# Mutating a nanobody against Fumarase D

The target was Fumarase D, with this sequence: MDYEEAAQLRYQEMCRIVGDVVFAMVAEGHETKRVAIADVIRTEISKGLDKWDADQIQVMELAVKLLEE

The starting nanobody, numbered sequentially rather than by an antibody scheme, was: QVQLVESGGGLVQAGGSLRLSCAASGNIGIPLLVGWYRQTPGSQRELVATIIPDSSSSAGNTNYVDSVKGRFTISGDNAKNTVYLQMSSLKPEDTAVYYCNLETFSSSSRRLYQYWGQGTQVTVSS

All structures and binding effects here were computed, and none was measured.

## p.Leu112Gln

The binder's Leu112, in CDR3, rested against the target's Tyr11. Replacing it with glutamine was predicted to be damaging, so the starting design remained the baseline, the best design so far. Gln112 still touched Tyr11, and the contacts did not explain the loss, although a polar amide may cover an aromatic ring less well than leucine does.

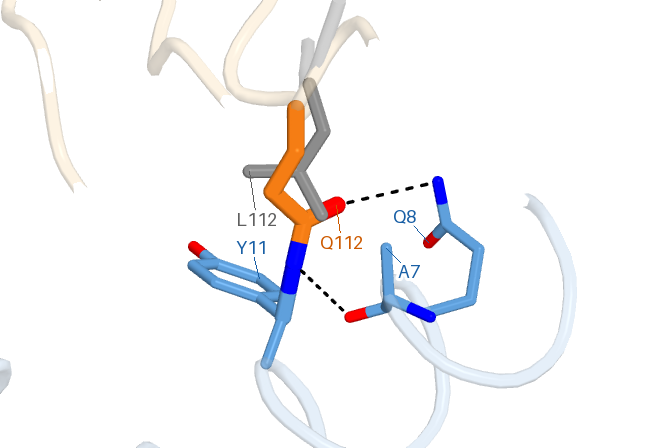
Position 112 in p.Leu112Gln, with the old side chain in gray, the new one in orange, and target Ala7, Gln8 and Tyr11 in blue. Only one of the repeated predictions is pictured each time, with dashes for its possible hydrogen bonds; the text goes by what most predictions agree on, which may be fewer bonds.

## p.Asp54Asn and p.Phe105Tyr

In the binder's CDR2, Asp54 only grazed target Lys65, while Phe105 in CDR3 lay against target Tyr11 and Leu66. The pair of mutations was predicted to be tolerated, with no real gain, and was not kept. Asn54 had no lasting contact, and binder Glu103 lost touch with target Ala7. Tyr105 held both of phenylalanine's partners, which suggested room for either aromatic ring.

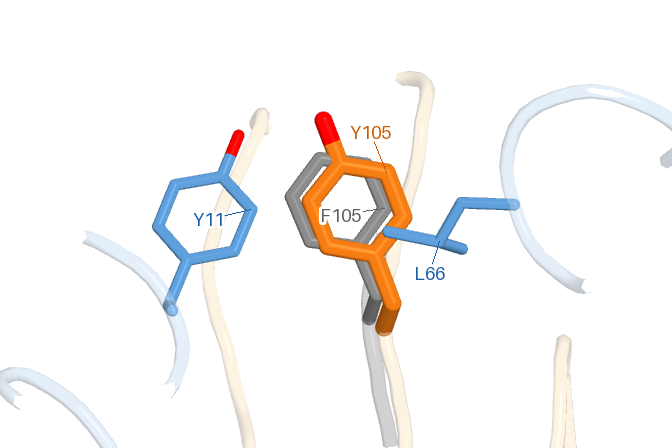
The p.Phe105Tyr mutation beside target Tyr11 and Leu66.

## p.Thr50Asn

Thr50, in the binder's CDR2, formed a hydrogen bond with target Gln58. Asparagine here was predicted to be advantageous, and this mutant became the baseline. Asn50 bonded to the same glutamine. Its amide reaches farther than threonine's hydroxyl and offers separate donor and acceptor groups, so it may have met the target's amide at a better angle.

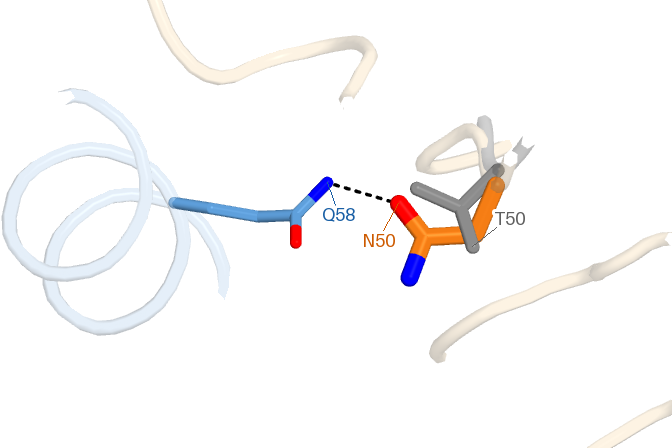
The p.Thr50Asn mutation and target Gln58.

## p.Phe105Met and p.Leu112Arg

Both mutations fell in CDR3, where Phe105 contacted target Tyr11 and Leu66, and Leu112 contacted target Ala7 and Tyr11. The prediction was that together they were highly damaging, and they were dropped.

Arg112 stayed against Tyr11 and hydrogen-bonded to target Gln8, but Met105 hardly reached its partners, and binder Gln114 came away from target Tyr3. Losing the broad ring at 105 was a plausible cause, though the arginine could have contributed.

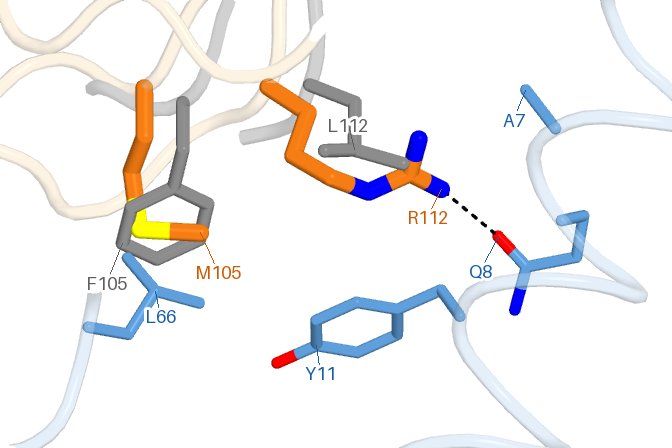
The p.Leu112Arg and p.Phe105Met mutations among target Ala7, Gln8, Tyr11 and Leu66.

## p.Glu103Tyr

The binder's Glu103, in CDR3, made a salt bridge with target Arg10. Tyrosine in its place was predicted to be severely damaging, leaving the baseline unchanged. The mutant could not be placed reliably on the target. Tyrosine is bulkier and lacks the negative charge, so the likely cost was the pairing with Arg10.

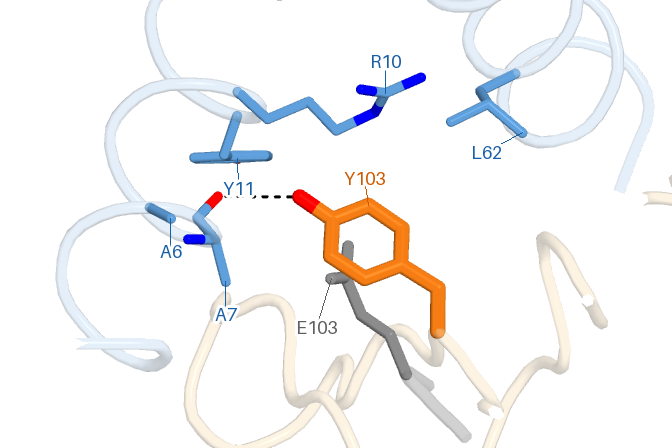
The p.Glu103Tyr mutation with target Ala6, Ala7, Arg10, Tyr11 and Leu62.

## p.Leu112Gln on the Asn50 background

In the baseline carrying Asn50, the binder's Leu112 touched target Ala7 and Tyr11. This time glutamine was predicted to be tolerated, scarcely different from leucine, and the baseline stood. Gln112 kept Tyr11 but not Ala7. The contrast with the earlier result had no clear structural explanation, and hinted that this position's preference depended on the rest of the design.

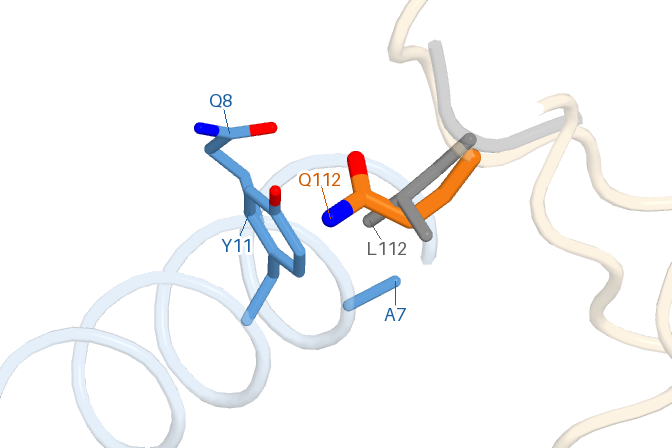
The p.Leu112Gln mutation facing target Ala7, Gln8 and Tyr11.

## p.Leu33Tyr and p.Pro53Val

Leu33 in the binder's CDR1 sat against target Arg10 and Gln58, and Pro53 in CDR2 made a backbone hydrogen bond with target Lys65. This double mutant was set aside after being predicted to be very damaging. No dependable binding mode emerged. Tyrosine may have been too large for leucine's space, or losing proline may have loosened CDR2; the two effects could not be separated.

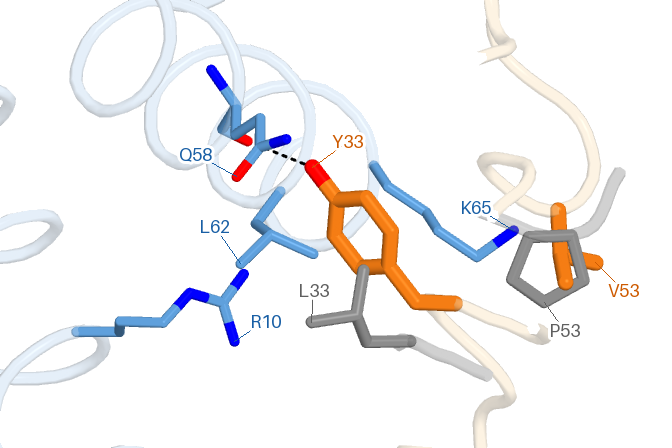
The p.Leu33Tyr and p.Pro53Val mutations near target Arg10, Gln58, Leu62 and Lys65.

## p.Gln114Leu

Near the end of CDR3, the binder's Gln114 touched target Tyr3 and Ala7. The change to leucine was predicted to be advantageous and joined Asn50 in the baseline.

Leu114 lay against target Tyr3 and Glu4, while binder Leu33 gained a contact with target Leu62. A compact, branched hydrocarbon probably suited the tyrosine ring and the carbon portion of the glutamate better than an amide did.

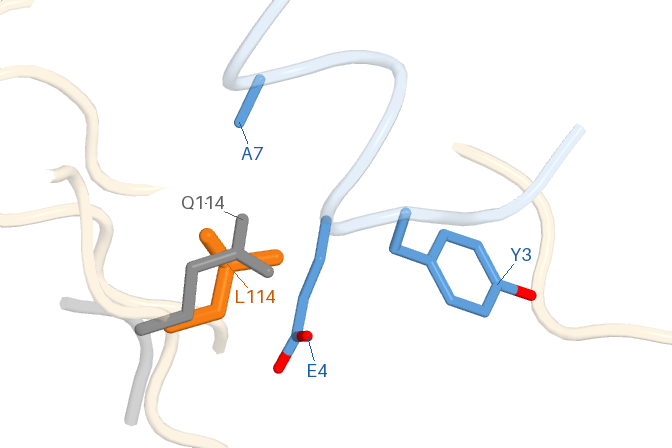
The p.Gln114Leu mutation alongside target Tyr3, Glu4 and Ala7.

## p.Ile52Tyr

Ile52, in the binder's CDR2, nestled among target Gln58, Glu61 and Leu62. Tyrosine was predicted to be damaging here and was not adopted.

Tyr52 retained only Gln58. In CDR1, Leu32 lost target Leu66, and Leu33 lost target Gln58 and Leu62. Polar links appeared elsewhere: binder Gln44 to the backbone of target Met1, binder Asp54 to target Lys65, and binder Ser55 to target Gln58. The large ring seemed to shift the binder, and these links apparently did not repay the lost nonpolar contact.

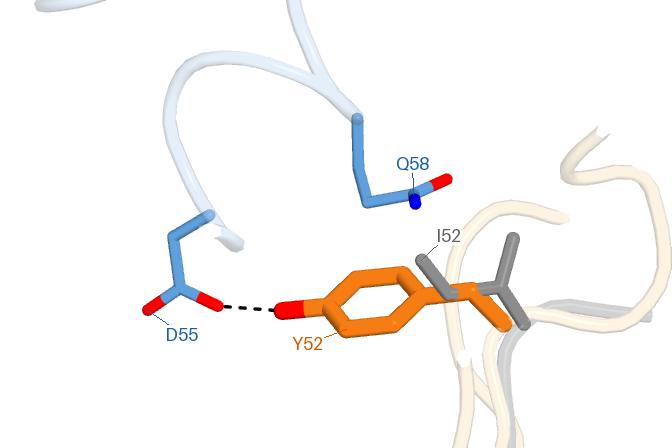
The p.Ile52Tyr mutation with target Asp55 and Gln58, the old binder laid onto the new pose.

## p.Ser106Asp and p.Leu112Gln

In CDR3, Ser106 had no persistent contact with the target, whereas Leu112 now touched target Ala7, Gln8 and Tyr11. The combination was predicted to be advantageous, and both mutations entered the baseline.

Asp106 also stayed clear of the target, Gln112 kept Ala7 and Tyr11, and binder Ile30 lost target Leu66. None of this explained the gain. Aspartate might have influenced the loop's shape or charge, but it was never tested alone, nor was Gln112 on this background, so neither could take the credit.

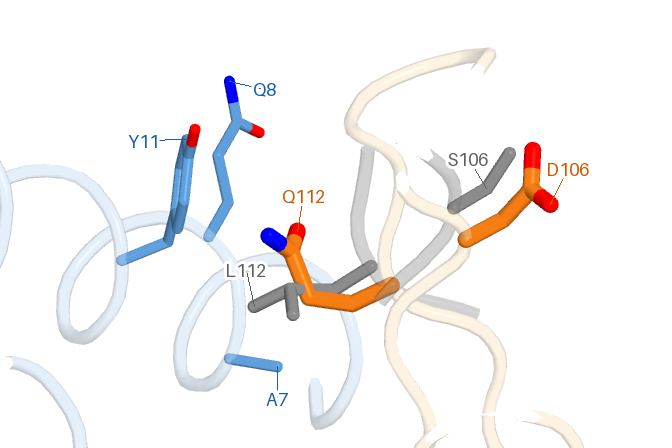
The p.Leu112Gln and p.Ser106Asp mutations, with target Ala7, Gln8 and Tyr11.

## p.Leu114Met

The binder's Leu114 leaned on target Tyr3 and Glu4. A swap to methionine was predicted to be damaging, so leucine stayed. Met114 touched the same residues, and binder Gln112 even gained a hydrogen bond to the backbone of target Ala7. The contacts gave no reason for the decline, though a flexible, unbranched chain may have fitted less snugly.

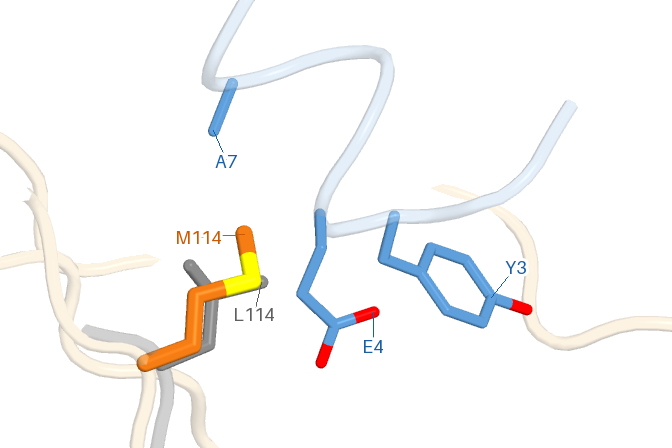
The p.Leu114Met mutation next to target Tyr3, Glu4 and Ala7.

## p.Leu33Ser and p.Ile52Tyr

The binder's Leu33 touched target Arg10, Gln58 and Leu62, and its Ile52 touched target Gln58, Glu61 and Leu62. Changing both was predicted to be strongly damaging, and the baseline held.

The nanobody adopted a different pose, with Ser33 making no stable contact and Tyr52 reaching only Gln58. Tyr52 had already been unfavorable alone, and tiny, polar serine probably added to the harm by removing more nonpolar surface.

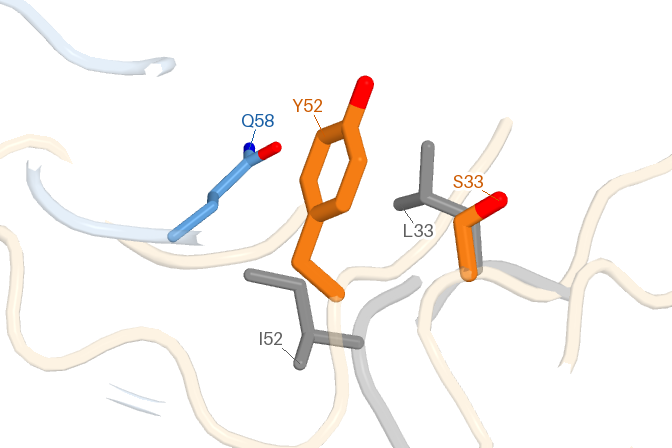
The p.Ile52Tyr and p.Leu33Ser mutations near target Gln58, the old binder laid onto the new pose.

## p.Leu33Pro

Here the binder's Leu33, which spanned target Arg10, Gln58 and Leu62, was changed on its own. Proline was predicted to be severely damaging and was discarded. The mutant had no trustworthy pose. Proline lacks leucine's reach and constrains the backbone, so it may have both vacated the contact and distorted CDR1.

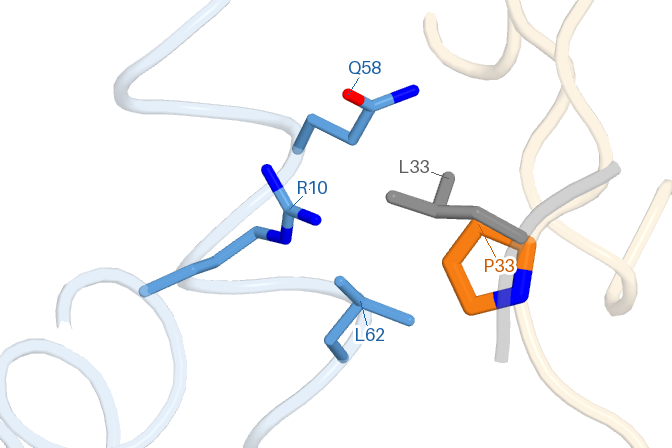
The p.Leu33Pro mutation with target Arg10, Gln58 and Leu62, the mutant laid onto the earlier design's pose.

## p.Ile30Met and p.Leu33Lys

Within the binder's CDR1, Ile30 touched target Glu69, and Leu33 again lay against target Arg10, Gln58 and Leu62. These mutations were predicted to be highly damaging and went no further. The complex could not be modelled with confidence. Lysine would bring a positive charge close to Arg10 and the nonpolar Leu62, making it the likelier culprit, although Met30 was not tested separately.

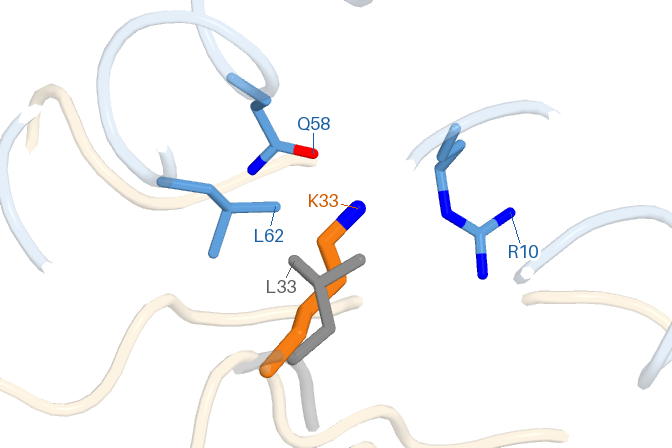
The p.Leu33Lys mutation amid target Arg10, Gln58 and Leu62.

## p.Ser57Phe and p.Glu103Met

Ser57 in the binder's CDR2 hydrogen-bonded to target Glu61, while Glu103 touched target Ala7 and paired with target Arg10. The prediction for this pair was very damaging, and the baseline was retained. No convincing arrangement was found. Neither new side chain could reproduce the original polar interaction. The result fitted a need for negative charge at 103, but Phe57 may have shared the blame.

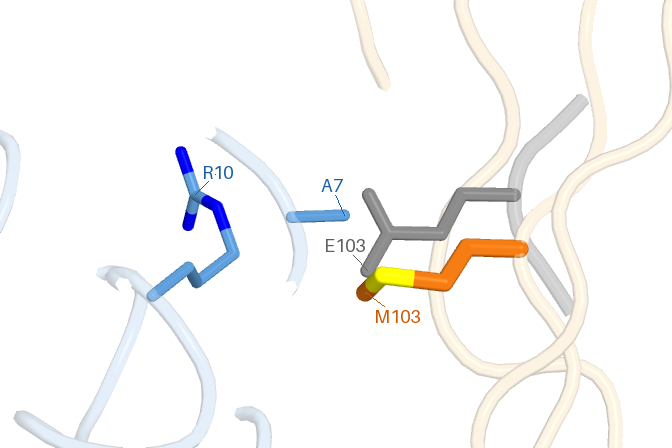
The p.Glu103Met mutation opposite target Ala7 and Arg10.

## p.Asn50His and p.Ser57Gly

In CDR2, Asn50 hydrogen-bonded to target Gln58, and Ser57 to target Glu61. Replacing the two together was predicted to be heavily damaging, so both were left as they were. The mutant's position on the target was uncertain. Histidine's ring may not have fitted where threonine and asparagine did, while glycine removed a hydroxyl and could have made the loop floppier.

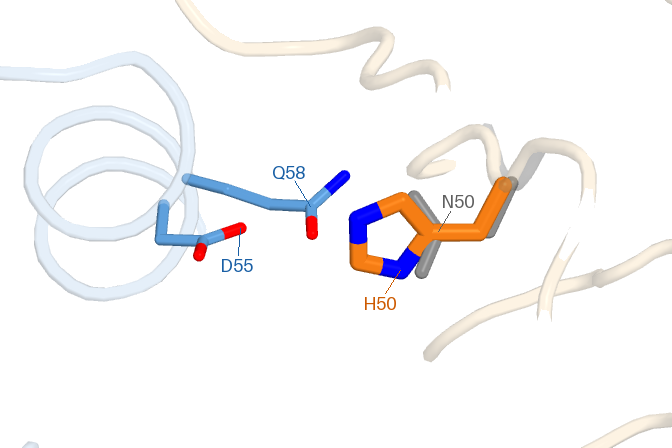
The p.Asn50His mutation with target Asp55 and Gln58, the mutant laid onto the earlier design's pose.

## p.Pro31Ala and p.Gln112Phe

The backbone of Pro31, in the binder's CDR1, hydrogen-bonded to target Lys65, and Gln112 touched target Ala7 and Tyr11. The two substitutions were predicted to be damaging and were not carried forward. Yet Ala31 preserved the backbone bond, and Phe112 added target Gln8 to its neighbors. The loss was not evident from the contacts, and might have reflected a less rigid CDR1 or an awkward fit for the ring.

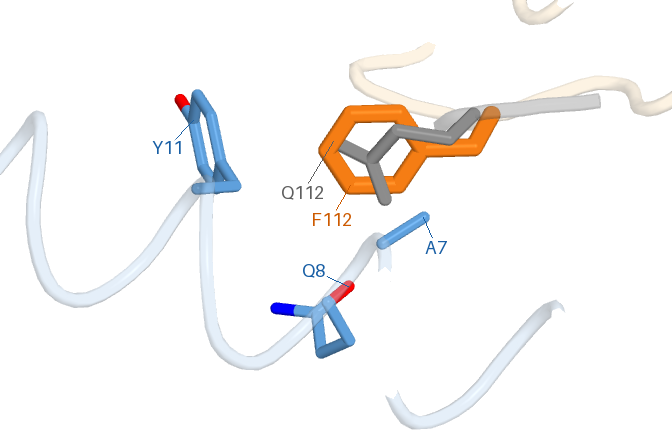
The p.Gln112Phe mutation against target Ala7, Gln8 and Tyr11.

## p.Leu114Phe

The binder's Leu114 rested on target Tyr3 and Glu4. Enlarging it to phenylalanine was predicted to be damaging, and leucine was kept.

Phe114 additionally reached target Ala7, and hydrogen bonds formed from binder Gln112 to Ala7's backbone and from binder Trp116 to target Tyr3. However, framework residues Tyr37 and Arg45 lost their hold on Tyr3, including Arg45's backbone hydrogen bond. The bigger ring probably displaced that tyrosine from its place against the framework.

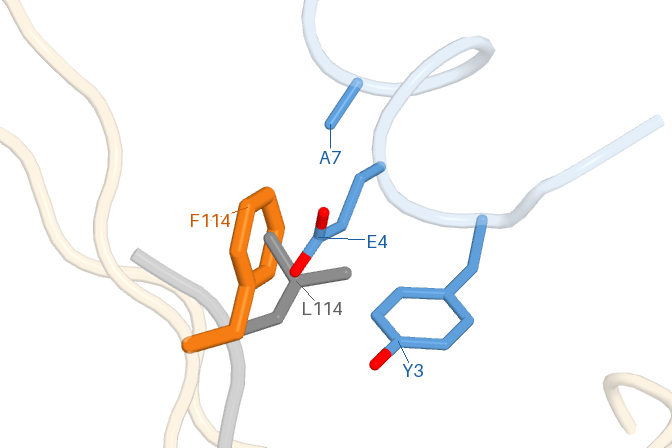
The p.Leu114Phe mutation beside target Tyr3, Glu4 and Ala7.

## The final design

The best design carried p.Thr50Asn, p.Ser106Asp, p.Leu112Gln and p.Gln114Leu. Together they were predicted to be strongly advantageous relative to the starting nanobody, although confidence in the modelled interface was only moderate.

Its sequence was: QVQLVESGGGLVQAGGSLRLSCAASGNIGIPLLVGWYRQTPGSQRELVANIIPDSSSSAGNTNYVDSVKGRFTISGDNAKNTVYLQMSSLKPEDTAVYYCNLETFDSSSRRQYLYWGQGTQVTVSS

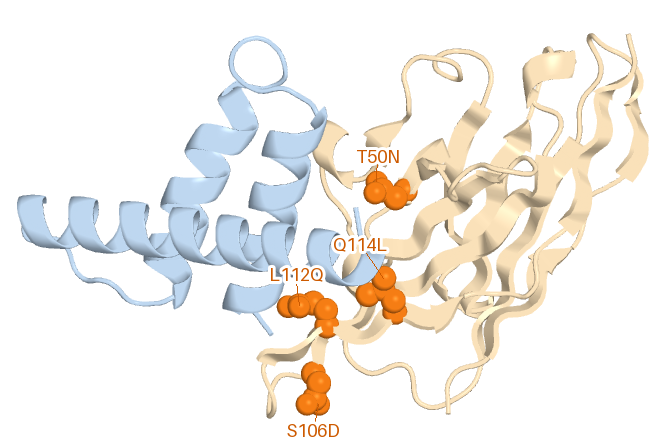
The whole final complex, with the target in pale blue, the binder in pale orange, and side chains that differ from the start as orange spheres.

## What Fumarase D wants from a binder

On this largely helical surface, the predictions favored medium-sized aliphatic side chains at three binder positions: Leu33 against target Arg10, Gln58 and Leu62; Ile52 against target Gln58, Glu61 and Leu62; and Leu114 against target Tyr3 and Glu4. Leucine at 114 also left Tyr3 in contact with the framework's Tyr37, Arg45 and Trp116. At binder position 105, an aromatic ring appeared to suit target Tyr11 and Leu66.

Among polar contacts, they favored binder Glu103 opposite target Arg10 and binder Asn50 opposite target Gln58. The binder's Ser57 bond to target Glu61, and the backbone bonds from its Pro31 and Pro53 to target Lys65, looked worth preserving, though these residues were never changed alone. Binder Gln112 was favorable only in the mutant that also introduced Asp106.

The predictions argued against replacing the binder's Leu33, removing the charge at 103, or putting large rings at 52 or 114. Extra hydrogen bonds were a poor guide, since several mutants gained them and were still predicted to bind less well.